Scientist: The target is the bacterial response regulator DivK, with this sequence: MAVKILIVEDNELNLDMLSRRLQRKGYEVSSAVDGEKGVIMARDEHPDLILMDLSLPVLDGYGATRQLKSDPKTQSIPIIALTAHAMVGDREKAVAAGCDEYEVKPIDLPRLLEKIERLVKKPAE

The starting design is a 64-residue minibinder: GPLTPAEMRQQDFEYNQIFLEFDQMADAVEALEGKISKEEVNRYLDEVDAKLDEKFAKLREKFQ

Predicted structure:
């Protein structure tokens, strides 16, 4: 079974690029363009991992993460935060919201894949 | 790092230009499916990925 990744990102070019690169690595990918849709899709589709852009419109990635981590149906889904740049306190804010890992854009795909594999390598046995 | 607002806007612009370039190159290669072998498509996409990684590495250096 393919690992399912939900990408929550409002930049459509980045979304398309990440989706294509991850699909070539064998992942099943779905996407949401804002935090509110991201929360809905996580609840409906039960992805194995979420890539969450922190700088989202309407409901930002911190708010979306907090909602997902407070809901028993989604709280176990690993979340990797994506940020445009390392700012003072960004990692601490991501951890406080419940993010499991943190990556700075531009994405280093090998490093991202390593974190994805580590976070989803918890088979049922 | 502590980027100014102007530097963050410049980084965003350059990041988006790289995304656009990738999208165009990947589309061009994928349009060749059926016209060239699957192995050749994958080889070209690997070249696109390598060029993308090189551009991202330079961008990281520029703003680090």
């Amino acid at each position: 079974m393919a690992v399912k990744i939900l990408i929550v990102e409002d930049n459509e070019l980045n979304l398309d690029m990440l989706s294509r690169r991850l699909q070539r690595k064998g992942y099943e990918v779905s996407s949401a363009v804002d935090g509110e849709k991201g929360v809905i899709m996580a609840r409906d589709e039960h992805p194995d991992l979420i890539l969450m852009d922190l700088s989202l419109p309407v409901l930002d990635g911190y708010g979306a993460t907090r909602q997902l981590k407070s809901d028993p149906k989604t709280q176990s889904i690993p979340i990797i935060a994506l940020t445009a740049h390392a700012m003072v306190g960004d990692r601490e804010k991501a951890v406080a919201a419940g993010c499991d890992e943190y990556e700075v854009k531009p994405i280093d795909l090998p490093r991202l894949l390593e974190k994805i594999e580590r976070l989803v390598k918890k088979p049922a046995e | 790092g502590p980027l100014t607002p102007a530097e963050m806007r410049q980084q965003d612009f350059e990041y988006n230009q790289i995304f656009l370039e990738f999208d165009q190159m990947a589309d061009a290669v994928e349009a060749l499916e059926g016209k060239i072998s699957k192995e050749e498509v994958n080889r070209y996409l690997d070249e696109v990925d390598a060029k993308l990684d090189e551009k991202f590495a330079k961008l990281r250096e520029k703003f680090q």

Where do they meet?

Colleague: The binder's two helices cover a hydrophobic patch formed by the target's L13, M17 and P106. On one side, acidic binder residues pair with the target's R20, R21 and R24; on the other lie its N11, N14, H85 and M87. All structures and binding changes here are a model's predictions for each variant, not measurements.

Scientist: What does F22L, in the binder's first helix, do?

Colleague: Computed binding holds steady. F22 rests against the target's M17, R20 and R21, whereas leucine only grazes M17. The binder's F19 and F56 also lose contacts, though its D23 now meets M17, which may compensate. The starting design remains the template, the best so far, on which each round builds.

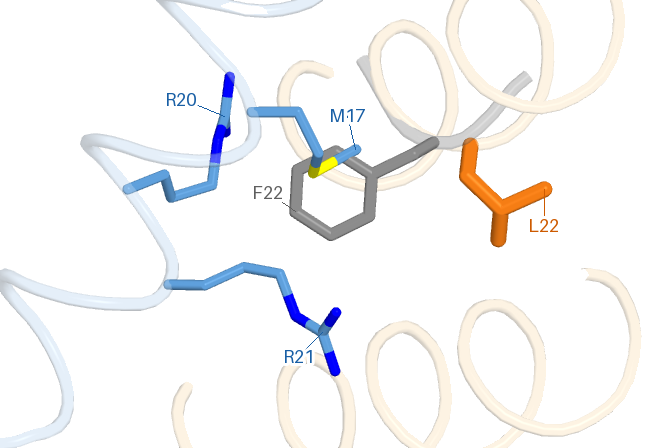
F22L beside the target's M17, R20 and R21, with the old side chain gray, the new one orange and target residues blue. Here and below, any dashes link polar atoms that lie close in one sampled model; only those that persist from model to model count as bonds in the text.

Scientist: And D46A, in the second helix?

Colleague: The calculation disfavors it. D46 forms a salt bridge with the target's R24, which alanine cannot do. The variant has no reliable predicted pose, so blaming the lost charge is an inference.

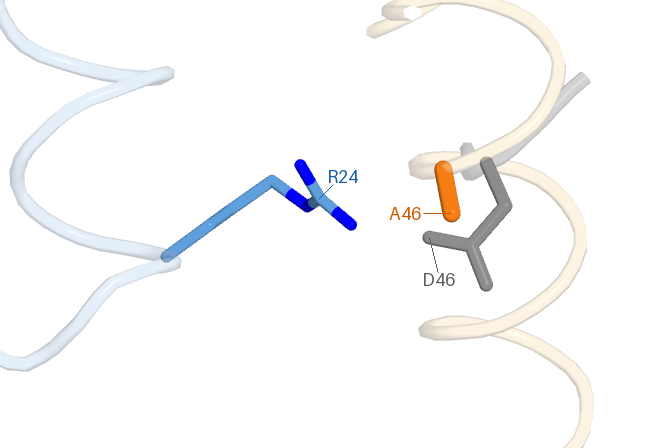
D46A beside the target's R24.

Scientist: What about N42D, one turn away?

Colleague: It performs about the same in silico. Asparagine and aspartate both just brush the target's R24, so the added charge apparently finds no firm partner.

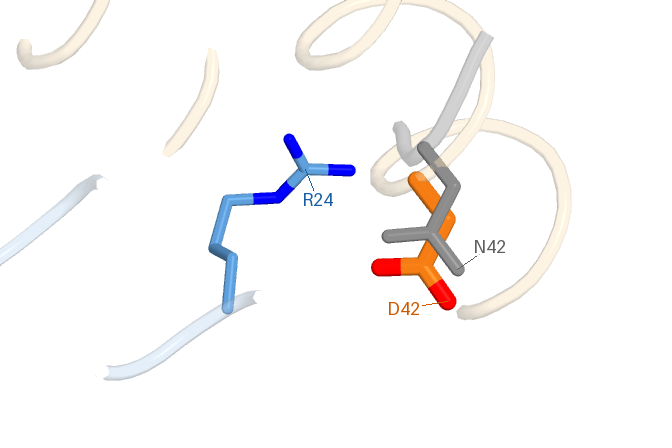
N42D with the target's R24.

Scientist: How does D49Q fare?

Colleague: Computed binding goes down. From the second helix, D49 bridges the target's R21 and R24. The model cannot place the variant confidently, but a neutral amide is presumably a poor replacement for an acid between two arginines.

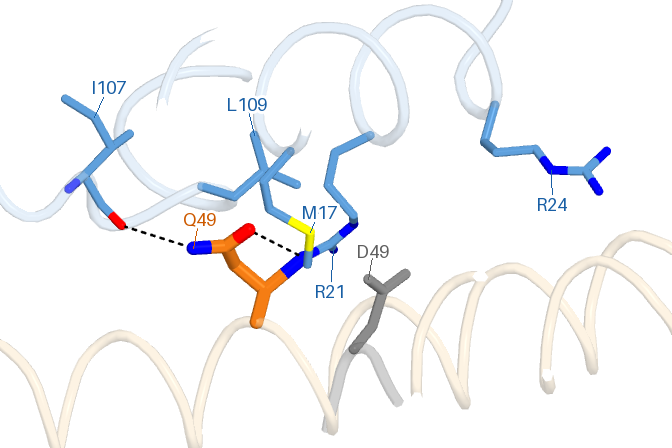
D49Q among the target's M17, R21, R24, I107 and L109.

Scientist: What happens with L45K?

Colleague: That variant is expected to be a weaker binder. L45, also on the second helix, lies against the target's R24. Lysine's placement is uncertain, though its positive charge would probably repel the arginine.

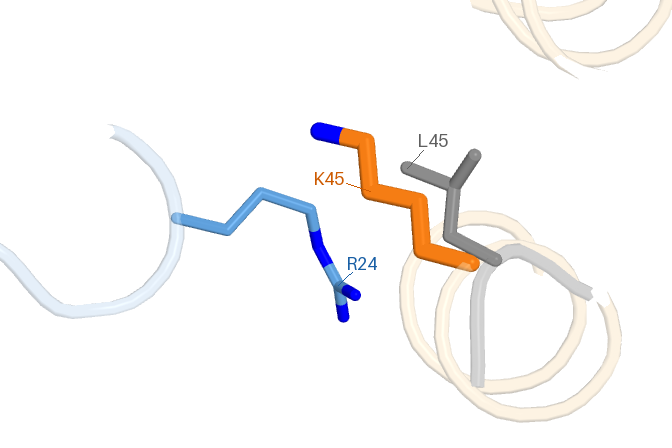
L45K laid onto the earlier design's pose, near the target's R24.

Scientist: And D49E?

Colleague: The modelled interface improves, and this becomes the template. Glutamate keeps the salt bridges to the target's R21 and R24 and also packs against R21. Its extra methylene seems to add contact while preserving the charge that glutamine lacks.

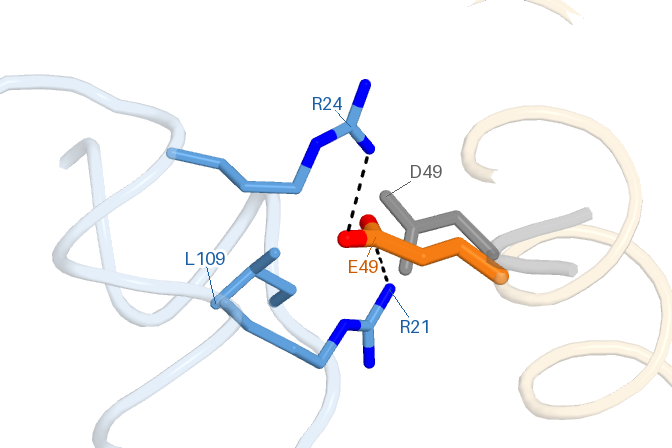
D49E with the target's R21, R24 and L109.

Scientist: What does E30F do to that template?

Colleague: It underperforms in silico. E30, on the first helix, makes a salt bridge with the target's R20, while phenylalanine hardly reaches that residue. The substitution appears to surrender a charge pair for almost no packing.

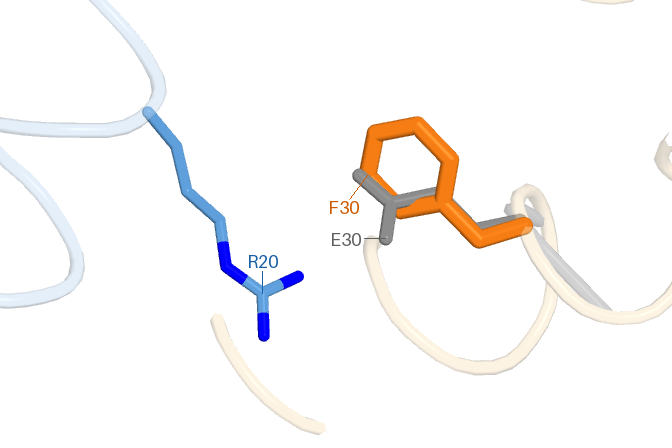
E30F beside the target's R20.

Scientist: How does N42D behave with E49 present?

Colleague: Again computed binding is essentially unchanged. Here N42 has a backbone hydrogen bond with the target's R24; aspartate keeps it and adds a salt bridge. Perhaps another acid adds little when the binder's D46 and E49 already engage that arginine. The template keeps N42.

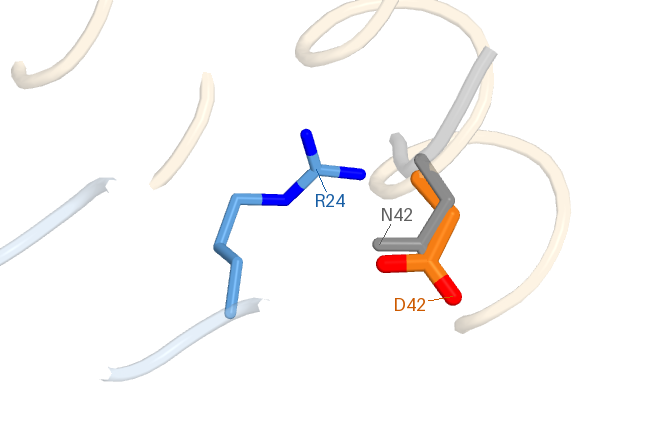
N42D next to the target's R24.

Scientist: What about A26D?

Colleague: The modelled interface deteriorates sharply. A26, on the first helix, lightly touches the target's R20, and with aspartate no dependable pose emerges. An acid near arginine sounds attractive, but it may be too bulky here, or repelled by the binder's own D23, D27 and E30.

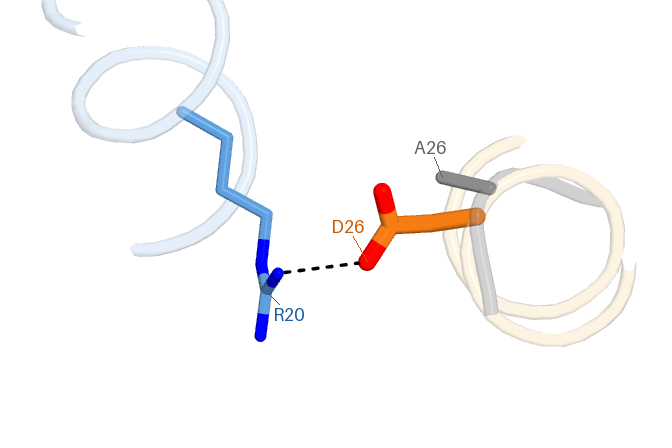
A26D with the target's R20.

Scientist: Back at position 22, what does F22I give?

Colleague: A weaker binder, by prediction. Isoleucine retains phenylalanine's contact with the target's M17. Elsewhere, the binder's Y15 gains contact with the target's N14, but its F19 loses the target's N11 and its F56 loses M17. Those same losses accompany the harmless F22L, so they don't explain the drop. Isoleucine's beta branch may suit the helix less well.

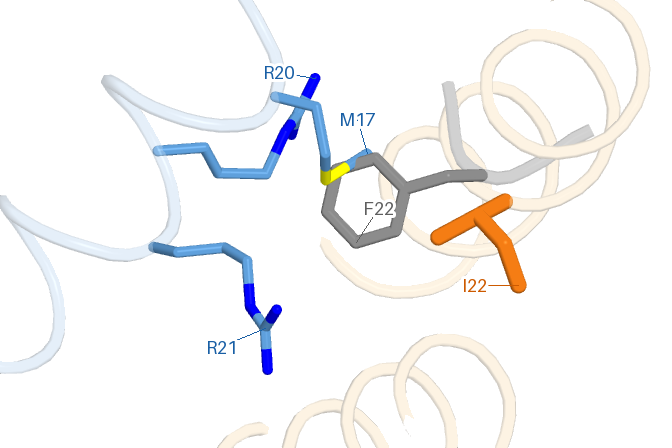
F22I beside the target's M17, R20 and R21.

Scientist: And M8L, near the start of the first helix?

Colleague: The calculation has no real preference, so M8 stays. Methionine skims the target's H85 and M87, and leucine only H85, while the binder's Y15 loses contact with the target's K105. This peripheral position seems to contribute little.

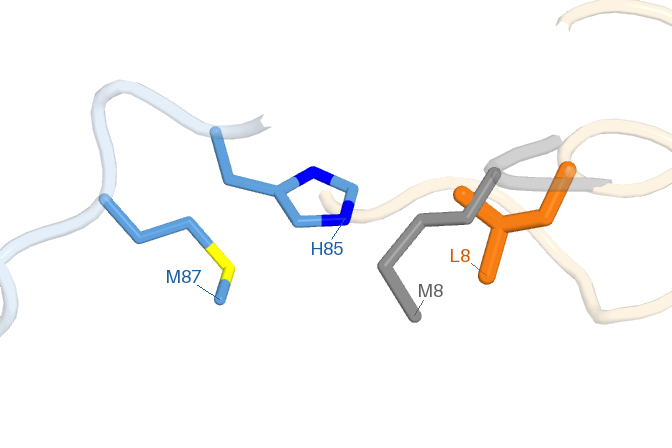
M8L near the target's H85 and M87.

Scientist: How does L45Y turn out?

Colleague: Computed binding stays level, and the template keeps leucine. Tyrosine likewise lies against the target's R24. The binder's N16 and F22 gain contacts, its Y15 and F19 lose some, and its D46 loses the salt bridge, so the changes may cancel. Taken with L45K, this suggests the position tolerates bulk better than positive charge.

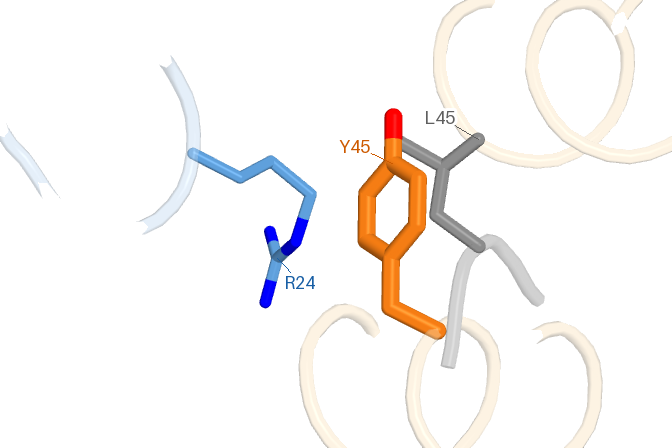
L45Y beside the target's R24.

Scientist: What does L52K do?

Colleague: It is strongly disfavored by the calculation. L52, on the second helix, nestles against the target's M17 and R21. The variant's pose is unresolved, but lysine would likely put a charge into hydrophobic packing, right beside another positive charge.

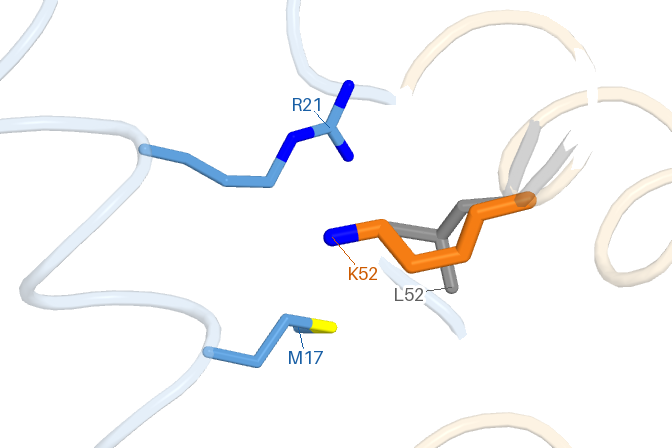
L52K laid onto the earlier design's pose, with the target's M17 and R21.

Scientist: And the round with F19T?

Colleague: Computed binding goes up a great deal, and T19 joins E49 in the template. From the middle of the first helix, F19 contacts the target's N11, L13, N14 and M17; threonine keeps only L13 and M17. However, the binder's Y15 now packs against and hydrogen-bonds to the target's N14, and its D12 hydrogen-bonds to the target's H85. Removing the large ring plausibly lets that stretch of helix settle closer.

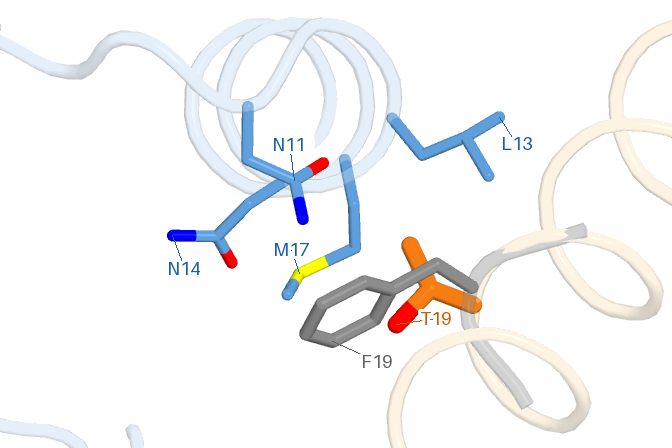
F19T among the target's N11, L13, N14 and M17.

Scientist: What comes of F22M?

Colleague: It underperforms the template in silico. F22 here leans on the target's M17 and R20, whereas methionine finds no consistent contact, and the binder's N16 loses its hydrogen bond to the target's N11. A flexible chain may fill this space less well, though leucine's earlier tolerance shows that lost contact alone is an incomplete explanation.

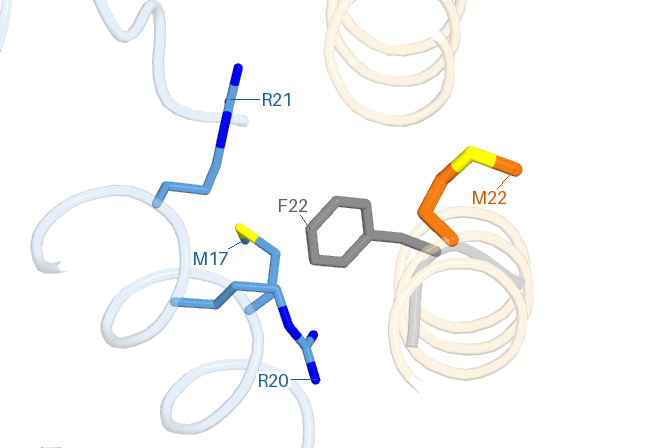
F22M beside the target's M17, R20 and R21.

Scientist: What about E30Q?

Colleague: The modelled interface is about as good as before, and E30 stays. Glutamine gives up the salt bridge and only grazes the target's R20. The bridge therefore looks dispensable in this template, and the E30F penalty may owe something to the bulky, nonpolar ring itself.

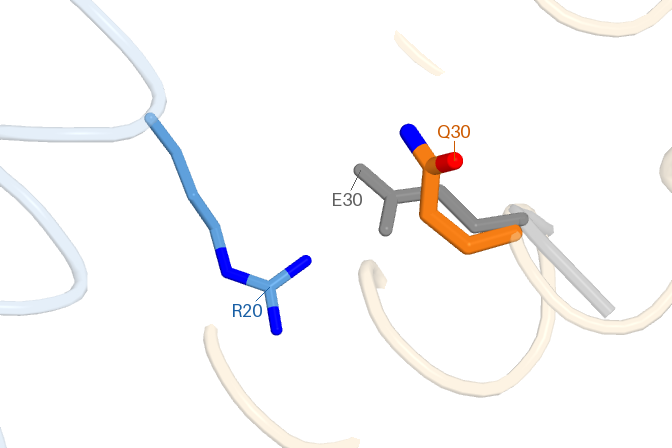
E30Q with the target's R20.

Scientist: And T19L?

Colleague: It is expected to be a stronger binder and becomes the template. Leucine keeps threonine's contacts with the target's L13 and M17 and adds N14, while the hydrogen bonds from the binder's Y15 and D12 persist. It seems to fill the site better than threonine without phenylalanine's crowding.

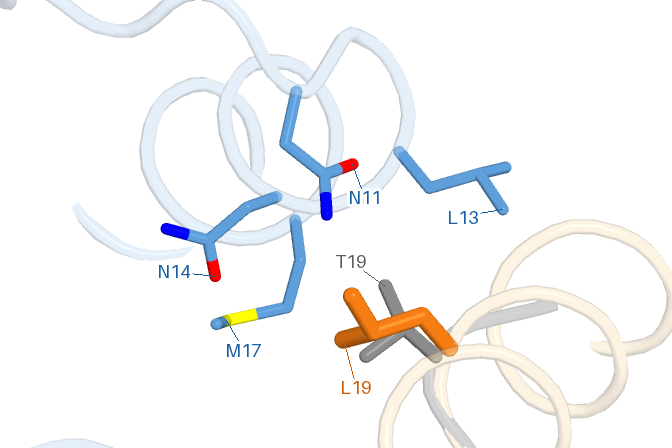
T19L among the target's N11, L13, N14 and M17.

Scientist: Which design ranks highest overall?

Colleague: The one carrying D49E and F19L relative to the start, which it far outperforms in silico, with a confidently predicted interface: GPLTPAEMRQQDFEYNQILLEFDQMADAVEALEGKISKEEVNRYLDEVEAKLDEKFAKLREKFQ

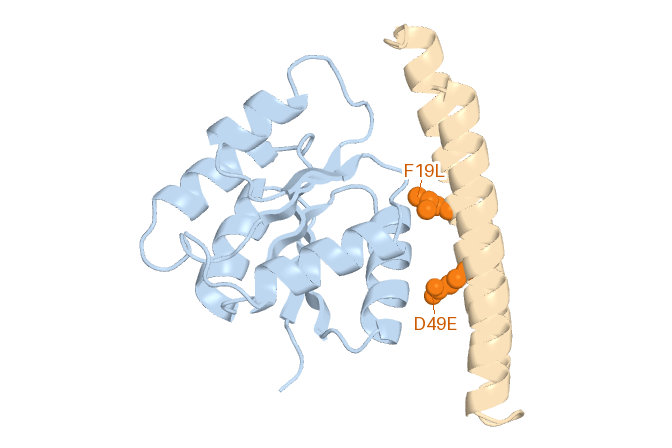
The whole final complex, with the target pale blue, the binder pale orange and the binder's changed side chains, L19 and E49, as orange spheres.

Scientist: So what does this target want from a binder?

Colleague: The predictions favor a hydrophobic center over the target's L13 and M17, with leucine at binder positions 19 and 52. At 19, leucine beats threonine, and both beat phenylalanine. Position 22 suits phenylalanine, with leucine tolerated in the starting design. The binder's Y15, F56 and R60 meet the target's P106, and its D12, Y15 and N16 supply hydrogen bonds, though no substitution tests these residues.

Facing the target's R21 and R24, the calculation favors acids: aspartate at binder position 46 and glutamate at 49. Charge matters less at 30 and 42. It disfavors lysine at 45 or 52, aspartate in place of the small A26, phenylalanine at 30, and isoleucine or methionine at 22.